# Fitting a minibinder to a Sphingobacteriaceae leucine carboxyl methyltransferase

The site on this leucine carboxyl methyltransferase posed a problem of mixed chemistry. Its leucine and aromatic side chains lay among acidic and basic groups, so a partner had to cover nonpolar surface without leaving buried charges unpaired. The candidate was a helical, 87-residue minibinder.

Target sequence: MNRDYSSISPSAKSLLLAKSLTNIPFVADAVKLIYGNHDLENLYTKDFDEIFLKRLVHFESRYLSLDSLLFASGSLNILEISSGYSFRGLDLVLRHPTIYYLDTDLPGVIDIKKDLVNRLIVEEKLSLKGKLKIEALNALDEDAFLNAINQMPLGPVSIINEGLLVYLNTEEKISLCKTIHKSLKLRGGYWITADVYIKRPDLKNDNDDHFSQFLAAHHVDDNKFESFEQAEQFFLAQGFKLITKATSVWHQLSSLKYIDAALIKKIKEQSNKVGRIRETWVLKAI

Starting binder: GIDEHLSRFDNFDDPDNKRAFRRVMRRLIRLIQRVMRNGGKMTPEDKAELKEIMEMMSKLNAKVLLKVLRALMGYDEENGIDLPILH

Backbone model:
Amino acid sequence: MNRDYSSISPSAKSLLLAKSLTNIPFVADAVKLIYGNHDLENLYTKDFDEIFLKRLVHFESRYLSLDSLLFASGSLNILEISSGYSFRGLDLVLRHPTIYYLDTDLPGVIDIKKDLVNRLIVEEKLSLKGKLKIEALNALDEDAFLNAINQMPLGPVSIINEGLLVYLNTEEKISLCKTIHKSLKLRGGYWITADVYIKRPDLKNDNDDHFSQFLAAHHVDDNKFESFEQAEQFFLAQGFKLITKATSVWHQLSSLKYIDAALIKKIKEQSNKVGRIRETWVLKAI
Amino acid sequence: GIDEHLSRFDNFDDPDNKRAFRRVMRRLIRLIQRVMRNGGKMTPEDKAELKEIMEMMSKLNAKVLLKVLRALMGYDEENGIDLPILH
Repeated sequence: MNRDYSSISPSAKSLLLAKSLTNIPFVADAVKLIYGNHDLENLYTKDFDEIFLKRLVHFESRYLSLDSLLFASGSLNILEISSGYSFRGLDLVLRHPTIYYLDTDLPGVIDIKKDLVNRLIVEEKLSLKGKLKIEALNALDEDAFLNAINQMPLGPVSIINEGLLVYLNTEEKISLCKTIHKSLKLRGGYWITADVYIKRPDLKNDNDDHFSQFLAAHHVDDNKFESFEQAEQFFLAQGFKLITKATSVWHQLSSLKYIDAALIKKIKEQSNKVGRIRETWVLKAI
Repeated sequence: GIDEHLSRFDNFDDPDNKRAFRRVMRRLIRLIQRVMRNGGKMTPEDKAELKEIMEMMSKLNAKVLLKVLRALMGYDEENGIDLPILH
């Protein structure tokens, strides 16, 4: 009997397929469970276009930058909000006996994710060292959020997100900030976010910005910060001090295997320049 | 045009895959263009069209779906659109 994953959104499936071309943990294995090996034949090729390859580098860099800061923080109790089909929690608890990882998203996502994670554990014969919990949570529901925090083991709790803040308008961002601030004042720990995006320097961008709402009903570019300086002031106004920023993860990027030396040099130079479009930050409640 | 953009990505051996790819991409790009002309505002009709396109996409095999994503990334970059699906 074939497992039916038709309830996974086409956008989530497409991003999983792209990310499966990288070493982001367990994505390639999850895609095999979703599609079967037959459907994946010839998915891997050397003729990817430059735009696609830059997006692969972007996705992998985002993942690794958050992982890097999380590891450096020494966090043992971790809450991930709006995790999607990321398997970071599974990867961490596979290797770290002291980690308690609470992996959360909306119920539809979590139902499928539990199944995928269970199948990964069985088929890869994984022996988890830490503790992984996969539970439904609407991150904008303050009471549910605080209840999830209160269920976690004693000690500091670090809260992480990737691919979330670009979908929140200013009011939603402020609401999330208040909830995270309250959580961290109660427990200690850090907020580590991979989502400090600034607006692209487009030639002529209409603020009417007609197309960025198209597939998700949200205006992604309007939800980005004007600059990294404005982002820092925003978080400070919400009670957060910027502690550190992720540095380059260049040496870890598996996605570079698809691109020639000239493009690698171009992408590396762009990722190292002042004014890149996204950063990963560690924030502390003050 | 649309057809020229799609020809860069539609080199499928299986003609059914080529047809599925082109059908989805034409509808996506036309919807994007229509929303663009309407100041970025989606009508109820546009939302219904998007829902139908998403249902079509949900039935695509992995090879076709990845090509749709690649073609959409190219269209987004060339037109400076910043589509949410690409984040």

All structures and outcomes here came from computation, and no affinity was measured. Mutations are always in the binder, and each step started from, and was compared with, the best design so far.

## Step 1. p.Ala62Gln

Ala62, early in helix 4, rested against the target's Leu17 and Tyr35. When binding was modelled, the result was a large loss, and no reliable pose emerged. A longer, polar side chain probably fitted poorly against these largely nonpolar neighbours.

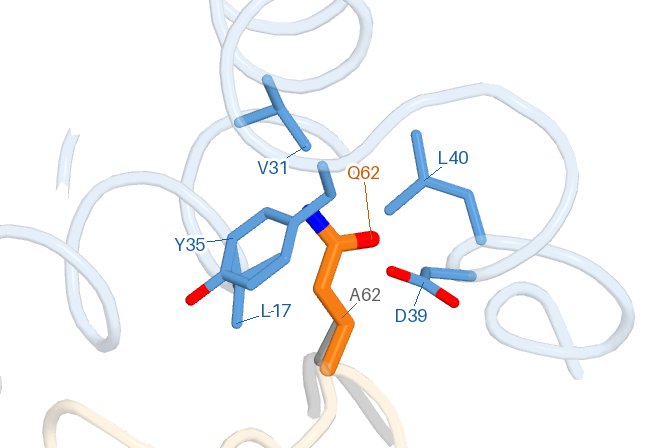
p.Ala62Gln overlaid on the earlier pose near target Leu17 and Tyr35, with the old side chain gray, the new one orange and target residues blue. Dashes in these pictures mark polar contacts in a single prediction; the text counts only contacts that most of the models share.

## Step 2. p.Met57Lys + p.Ser58Arg + p.Leu69Ile + p.Ile81Leu

In helix 3, Met57 lay against target Pro10, while Ser58 grazed Pro10 and Lys13. Leu69 in helix 4 met target Ser14, and loop residue Ile81 met Phe211. Swapping all four left a far weaker predicted binder with no dependable placement. New positive charges near Lys13 may have contributed, but no mutation was isolated.

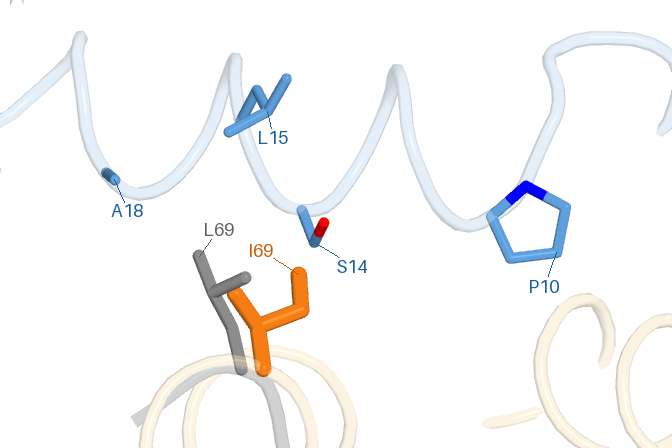
p.Leu69Ile overlaid on the earlier pose near target Ser14 and Leu15.

## Step 3. p.Leu31Glu

Leu31 in helix 2 had no consistent target contact. The variant fell far short in prediction and could not be docked with confidence. Interface contacts did not explain this, although the new charge may have disturbed the binder's own packing.

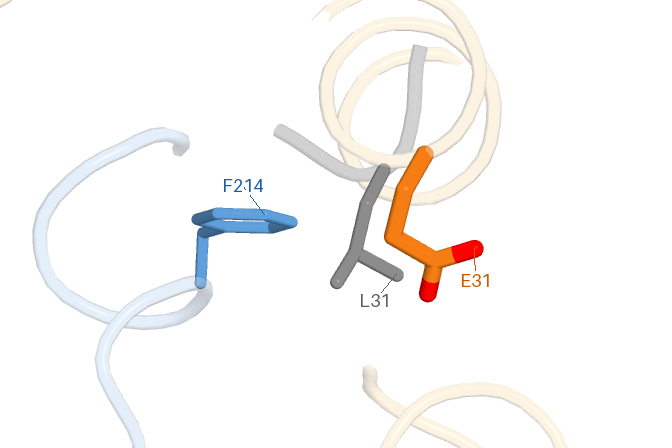
p.Leu31Glu, shown with target Phe214.

## Step 4. p.Lys63Asn

Lys63 in helix 4 brushed target Asp39 and Leu43. The variant gained predicted affinity and became the best design so far. Asn63 touched target Asn42 and Leu43 only lightly, though later models showed it hydrogen bonding to the Leu43 backbone. A short, neutral amide may have suited this edge better than a long cation.

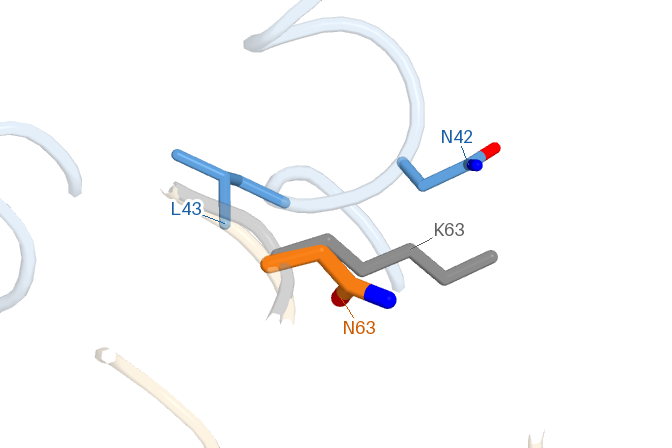
p.Lys63Asn beside target Asn42 and Leu43.

## Step 5. p.Ala62Glu

Ala62 still sat against target Leu17 and Tyr35. The variant's modelled binding was far poorer, and its position was uncertain. As with glutamine, length and polarity were the likely difficulty, now compounded by charge.

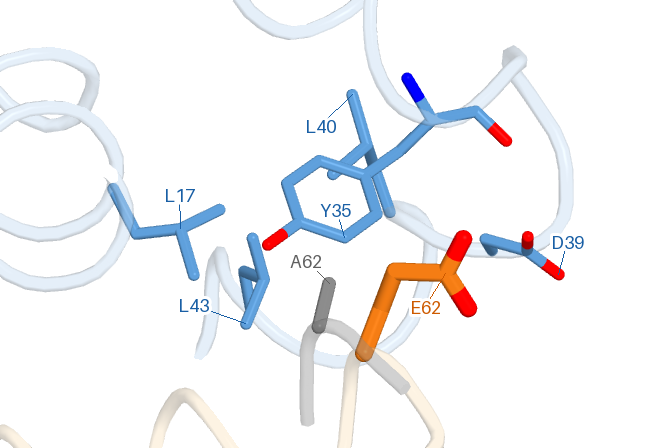
p.Ala62Glu overlaid on the earlier pose near target Leu17, Tyr35 and Asp39.

## Step 6. p.Ile81Val

Loop residue Ile81 now only skimmed target Phe214 and Leu215. Predicted binding moved sharply downward, leaving no trustworthy pose. Such faint contacts offered little explanation for the cost of removing one methylene group.

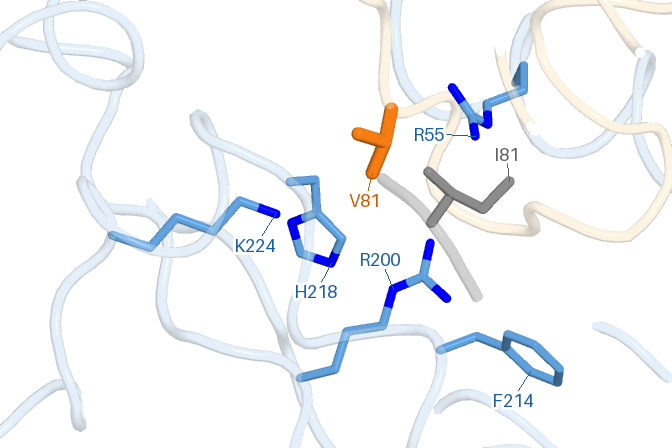
p.Ile81Val overlaid on the earlier pose near target Phe214 and His218.

## Step 7. p.Arg70Tyr

Arg70 in helix 4 lay against target Phe48 and Phe52 and formed a salt bridge with Asp49. The computed result was a large loss, without a settled pose. Tyrosine could offer a ring to the phenylalanines but no positive charge to the aspartate, which probably mattered.

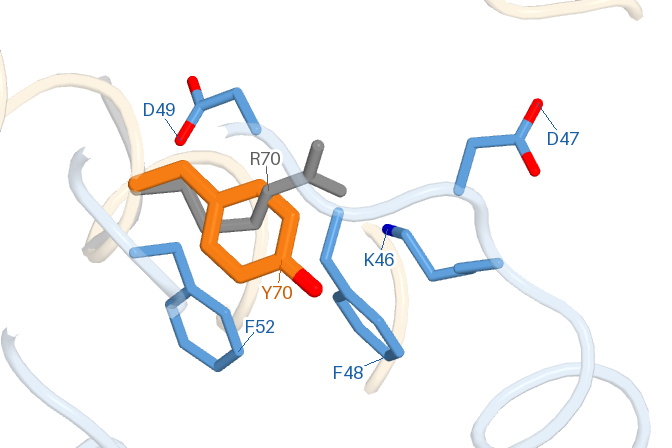
p.Arg70Tyr with target Phe48, Asp49 and Phe52.

## Step 8. p.Ile85Phe

Ile85, in the C-terminal loop, contacted target Ser11. Swapping in phenylalanine gave a stronger predicted binder, and the mutation was kept alongside Asn63. Phe85 retained the Ser11 contact, while neighbouring Pro84 gained packing against target Tyr167. The broad ring may have seated the loop more snugly.

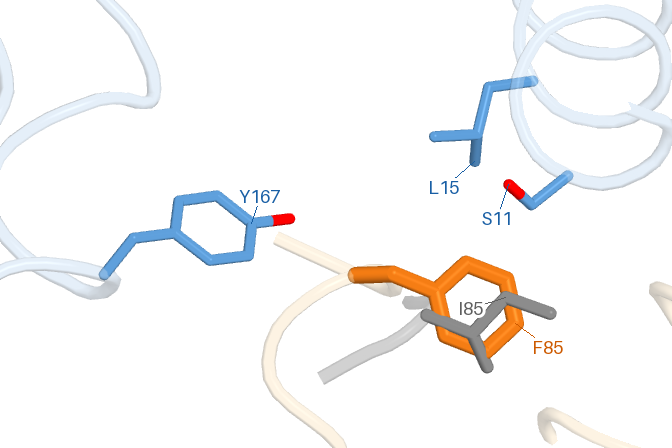
p.Ile85Phe among target Ser11, Leu15 and Tyr167.

## Step 9. p.Met57Ile

Met57 in helix 3 leaned on target Pro10. In the model, the variant greatly underperformed the best design so far. Ile57 still reached Pro10, but the binder shifted. Its Ile32 and Ile81 gained contact with target Phe211, and its Met42 with Phe214, while Leu69 left target Leu15 and Pro84 lost its packing on Tyr167. A β-branched side chain may have sat awkwardly in this helix.

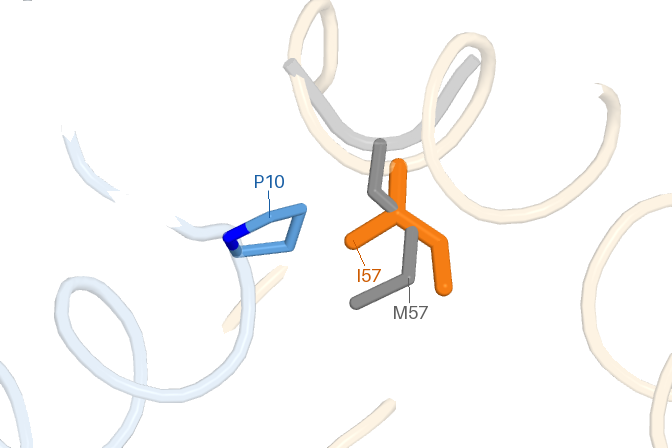
p.Met57Ile beside target Pro10.

## Step 10. p.Met73Phe

Met73 in helix 4 nestled among target Phe52, Arg55 and Phe59. The variant lost much of its predicted affinity, and no convincing complex formed. A rigid ring probably could not follow a space that flexible methionine had filled.

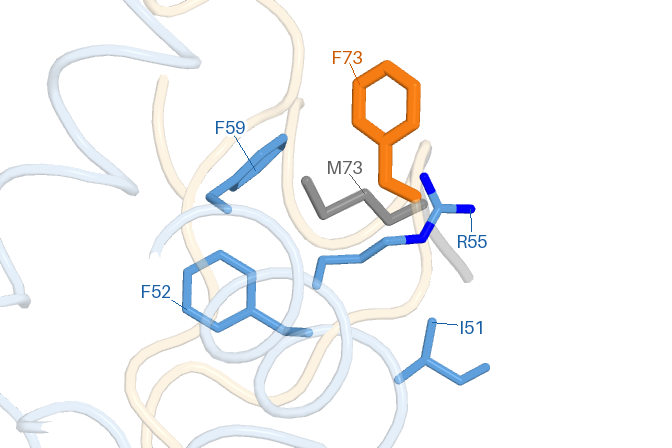
p.Met73Phe overlaid on the earlier pose near target Phe52, Arg55 and Phe59.

## Step 11. p.Asn63Leu + p.Arg70Asn + p.Glu77Asp + p.Phe85Met

Asn63 touched target Asn42 and hydrogen bonded to the Leu43 backbone. Arg70 bonded to the target's Asp47 backbone besides engaging Phe48, Asp49 and Phe52. Glu77 in helix 4 met target Ile51 and paired with Arg200, and Phe85 met Ser11.

The variant's computed binding was far worse. In a shifted pose, Leu63, Asn70 and Asp77 kept only packing, against target Leu43, Phe52 and Ile51 respectively, and Met85 had no lasting contact. Losing those hydrogen bonds and salt bridges was a plausible cause, though the blame could not be divided.

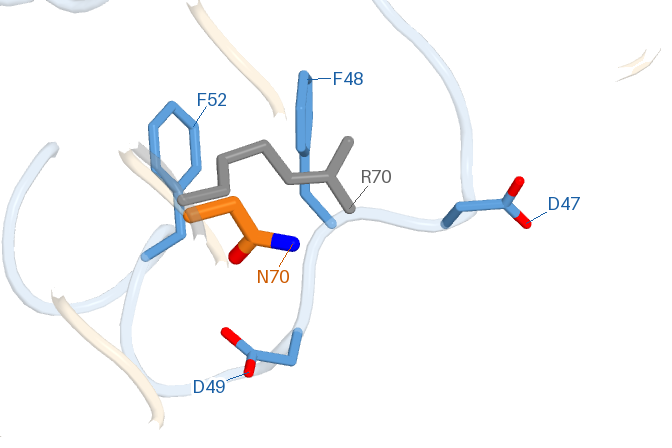
p.Arg70Asn with target Asp47, Phe48, Asp49 and Phe52.

## Step 12. p.Leu69Phe + p.Glu77Ala + p.Glu78Asn + p.Asp82Asn

Leu69 covered target Ser14 and Leu15. Glu77 contacted target Ile51 and Arg200, and Glu78 grazed Ile51. Loop residue Asp82 paired with target Lys224 but lay against the like-charged Asp221.

Predicted binding moved downward. The binder shifted, and Phe69 exchanged target Leu15 for Phe52. Ala77 and Asn82 only brushed target Ile51 and Val220, respectively, and Asn78 made no steady contact. Their predecessors' salt bridges vanished, as did the one from binder Asp76 to target Arg55, perhaps outweighing any relief of repulsion.

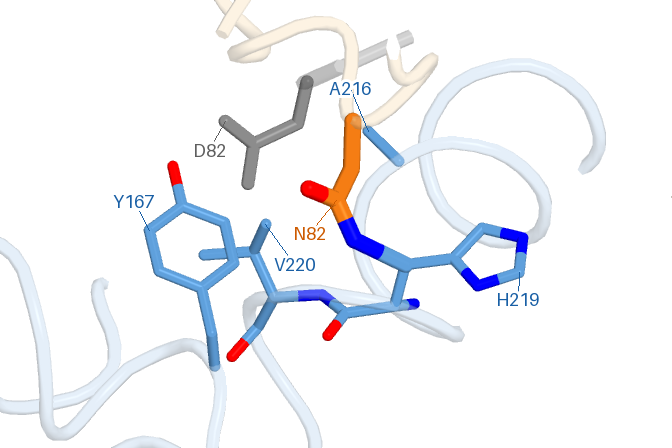
p.Asp82Asn near target His219 and Val220, with the old binder overlaid on the new pose.

## Step 13. p.Leu65Thr

Leu65 in helix 4 spanned target Lys13, Ser14 and Leu17. Modelling returned a large loss in binding and no credible pose. Threonine, shorter and more polar, probably left this patch poorly covered.

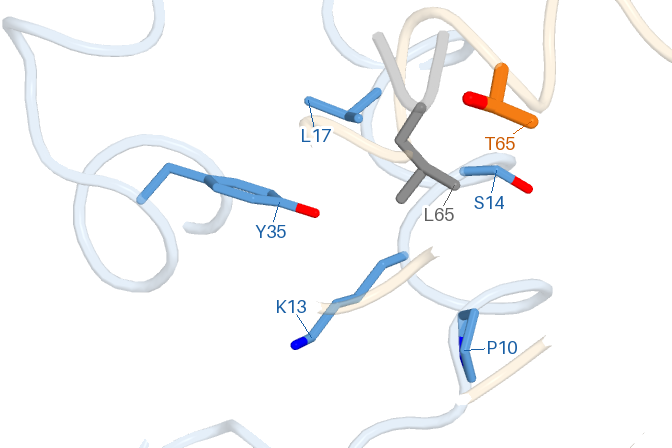
p.Leu65Thr overlaid on the earlier pose near target Lys13, Ser14 and Leu17.

## Step 14. p.Arg70Tyr

This mutation was repeated with Phe85 present and Arg70 engaging target Asp47, Phe48, Asp49 and Phe52. The swap again left a far weaker predicted binder that could not be placed reliably, consistent with a need for arginine's charge and reach.

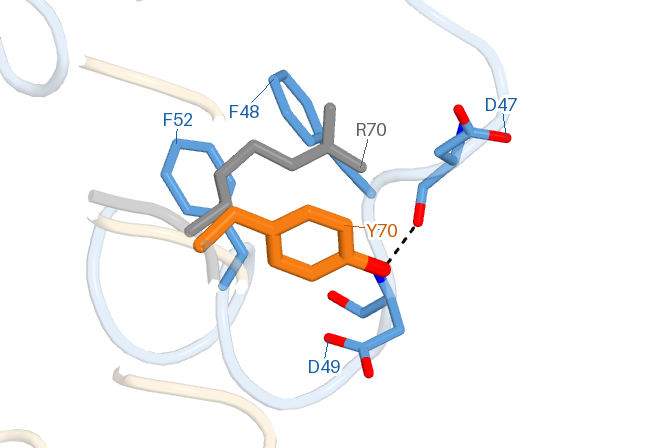
p.Arg70Tyr with target Asp47, Phe48, Asp49 and Phe52.

## Step 15. p.Leu66Phe + p.Glu77Gln + p.Glu78Ala + p.Phe85Asn

Leu66 in helix 4 sat among target Leu17, Ala18, Leu43 and Phe52. Glu77 met target Ile51 and Arg200, Glu78 skimmed Ile51, and Phe85 touched Ser11. The variant performed far worse in prediction, with its pose unresolved. Crowding at position 66, the lost charge at 77 and the lost ring at 85 were all possible causes.

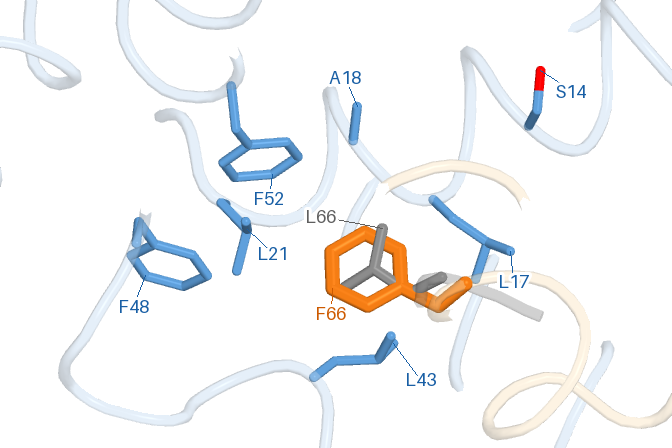
p.Leu66Phe among target Leu17, Ala18, Leu43 and Phe52.

## Step 16. p.Met54Glu + p.Met57Glu + p.Ser58Asn + p.Ala62Pro

In helix 3, Met54 and Met57 rested on target Pro10, which Ser58 only grazed. Ala62 contacted target Leu17 and Tyr35. The variant gained predicted affinity, and all four mutations were retained.

Both glutamates still touched Pro10, and Asn58 hydrogen bonded to target Lys13. Pro62 added target His38 and Leu40 to alanine's contacts. Farther away, binder Phe85 replaced Pro84 in a backbone hydrogen bond to target Tyr167, and binder His87 gained bonds to target Arg62 and Lys224. Proline is compact, nonpolar and well tolerated at the start of a helix, which may explain its fit where glutamine and glutamate had fared badly. No single mutation could be credited, however.

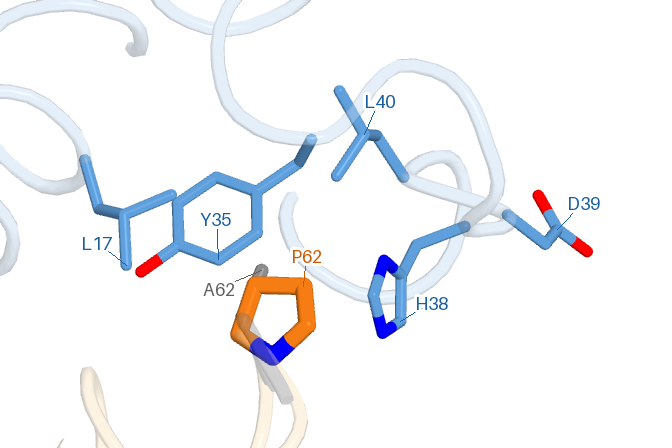
p.Ala62Pro overlooking target Leu17, Tyr35, His38 and Leu40.

## What the target wanted from a binder

The best design overall carried p.Met54Glu + p.Met57Glu + p.Ser58Asn + p.Ala62Pro + p.Lys63Asn + p.Ile85Phe. It had a confidently modelled interface and was predicted to bind far better than the starting binder.

Final binder: GIDEHLSRFDNFDDPDNKRAFRRVMRRLIRLIQRVMRNGGKMTPEDKAELKEIEEMENKLNPNVLLKVLRALMGYDEENGIDLPFLH

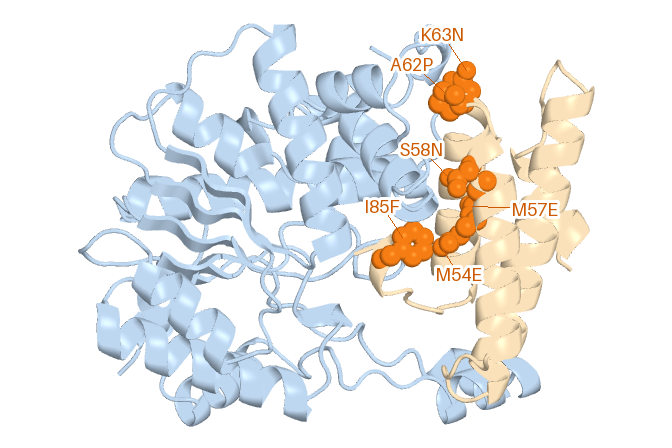
The final complex, with the target pale blue, the binder pale orange and side chains that differ from the start as orange spheres.

The predictions favored an interface built on helix 4. Compact, nonpolar Pro62 and aliphatic Leu65, Leu66, Leu69 and Met73 covered the target from Leu17 and Tyr35 to Phe52 and Phe59. Charged side chains bordered this strip, with Arg70 pairing with target Asp49, Asp76 and Glu77 with target arginines including Arg55, and loop residue Asp82 with target Lys224. At the edges, the models preferred a small amide at 63, an aromatic ring at 85 and, as a group, glutamates at 54 and 57 with asparagine at 58.

The predictions disfavored long polar residues at 62, threonine at 65, rings at 70 or 73, isoleucine at 57, and combinations that removed salt bridges. They also favored leaving Leu31 and Ile81 alone, since even residues with little target contact could be costly to change.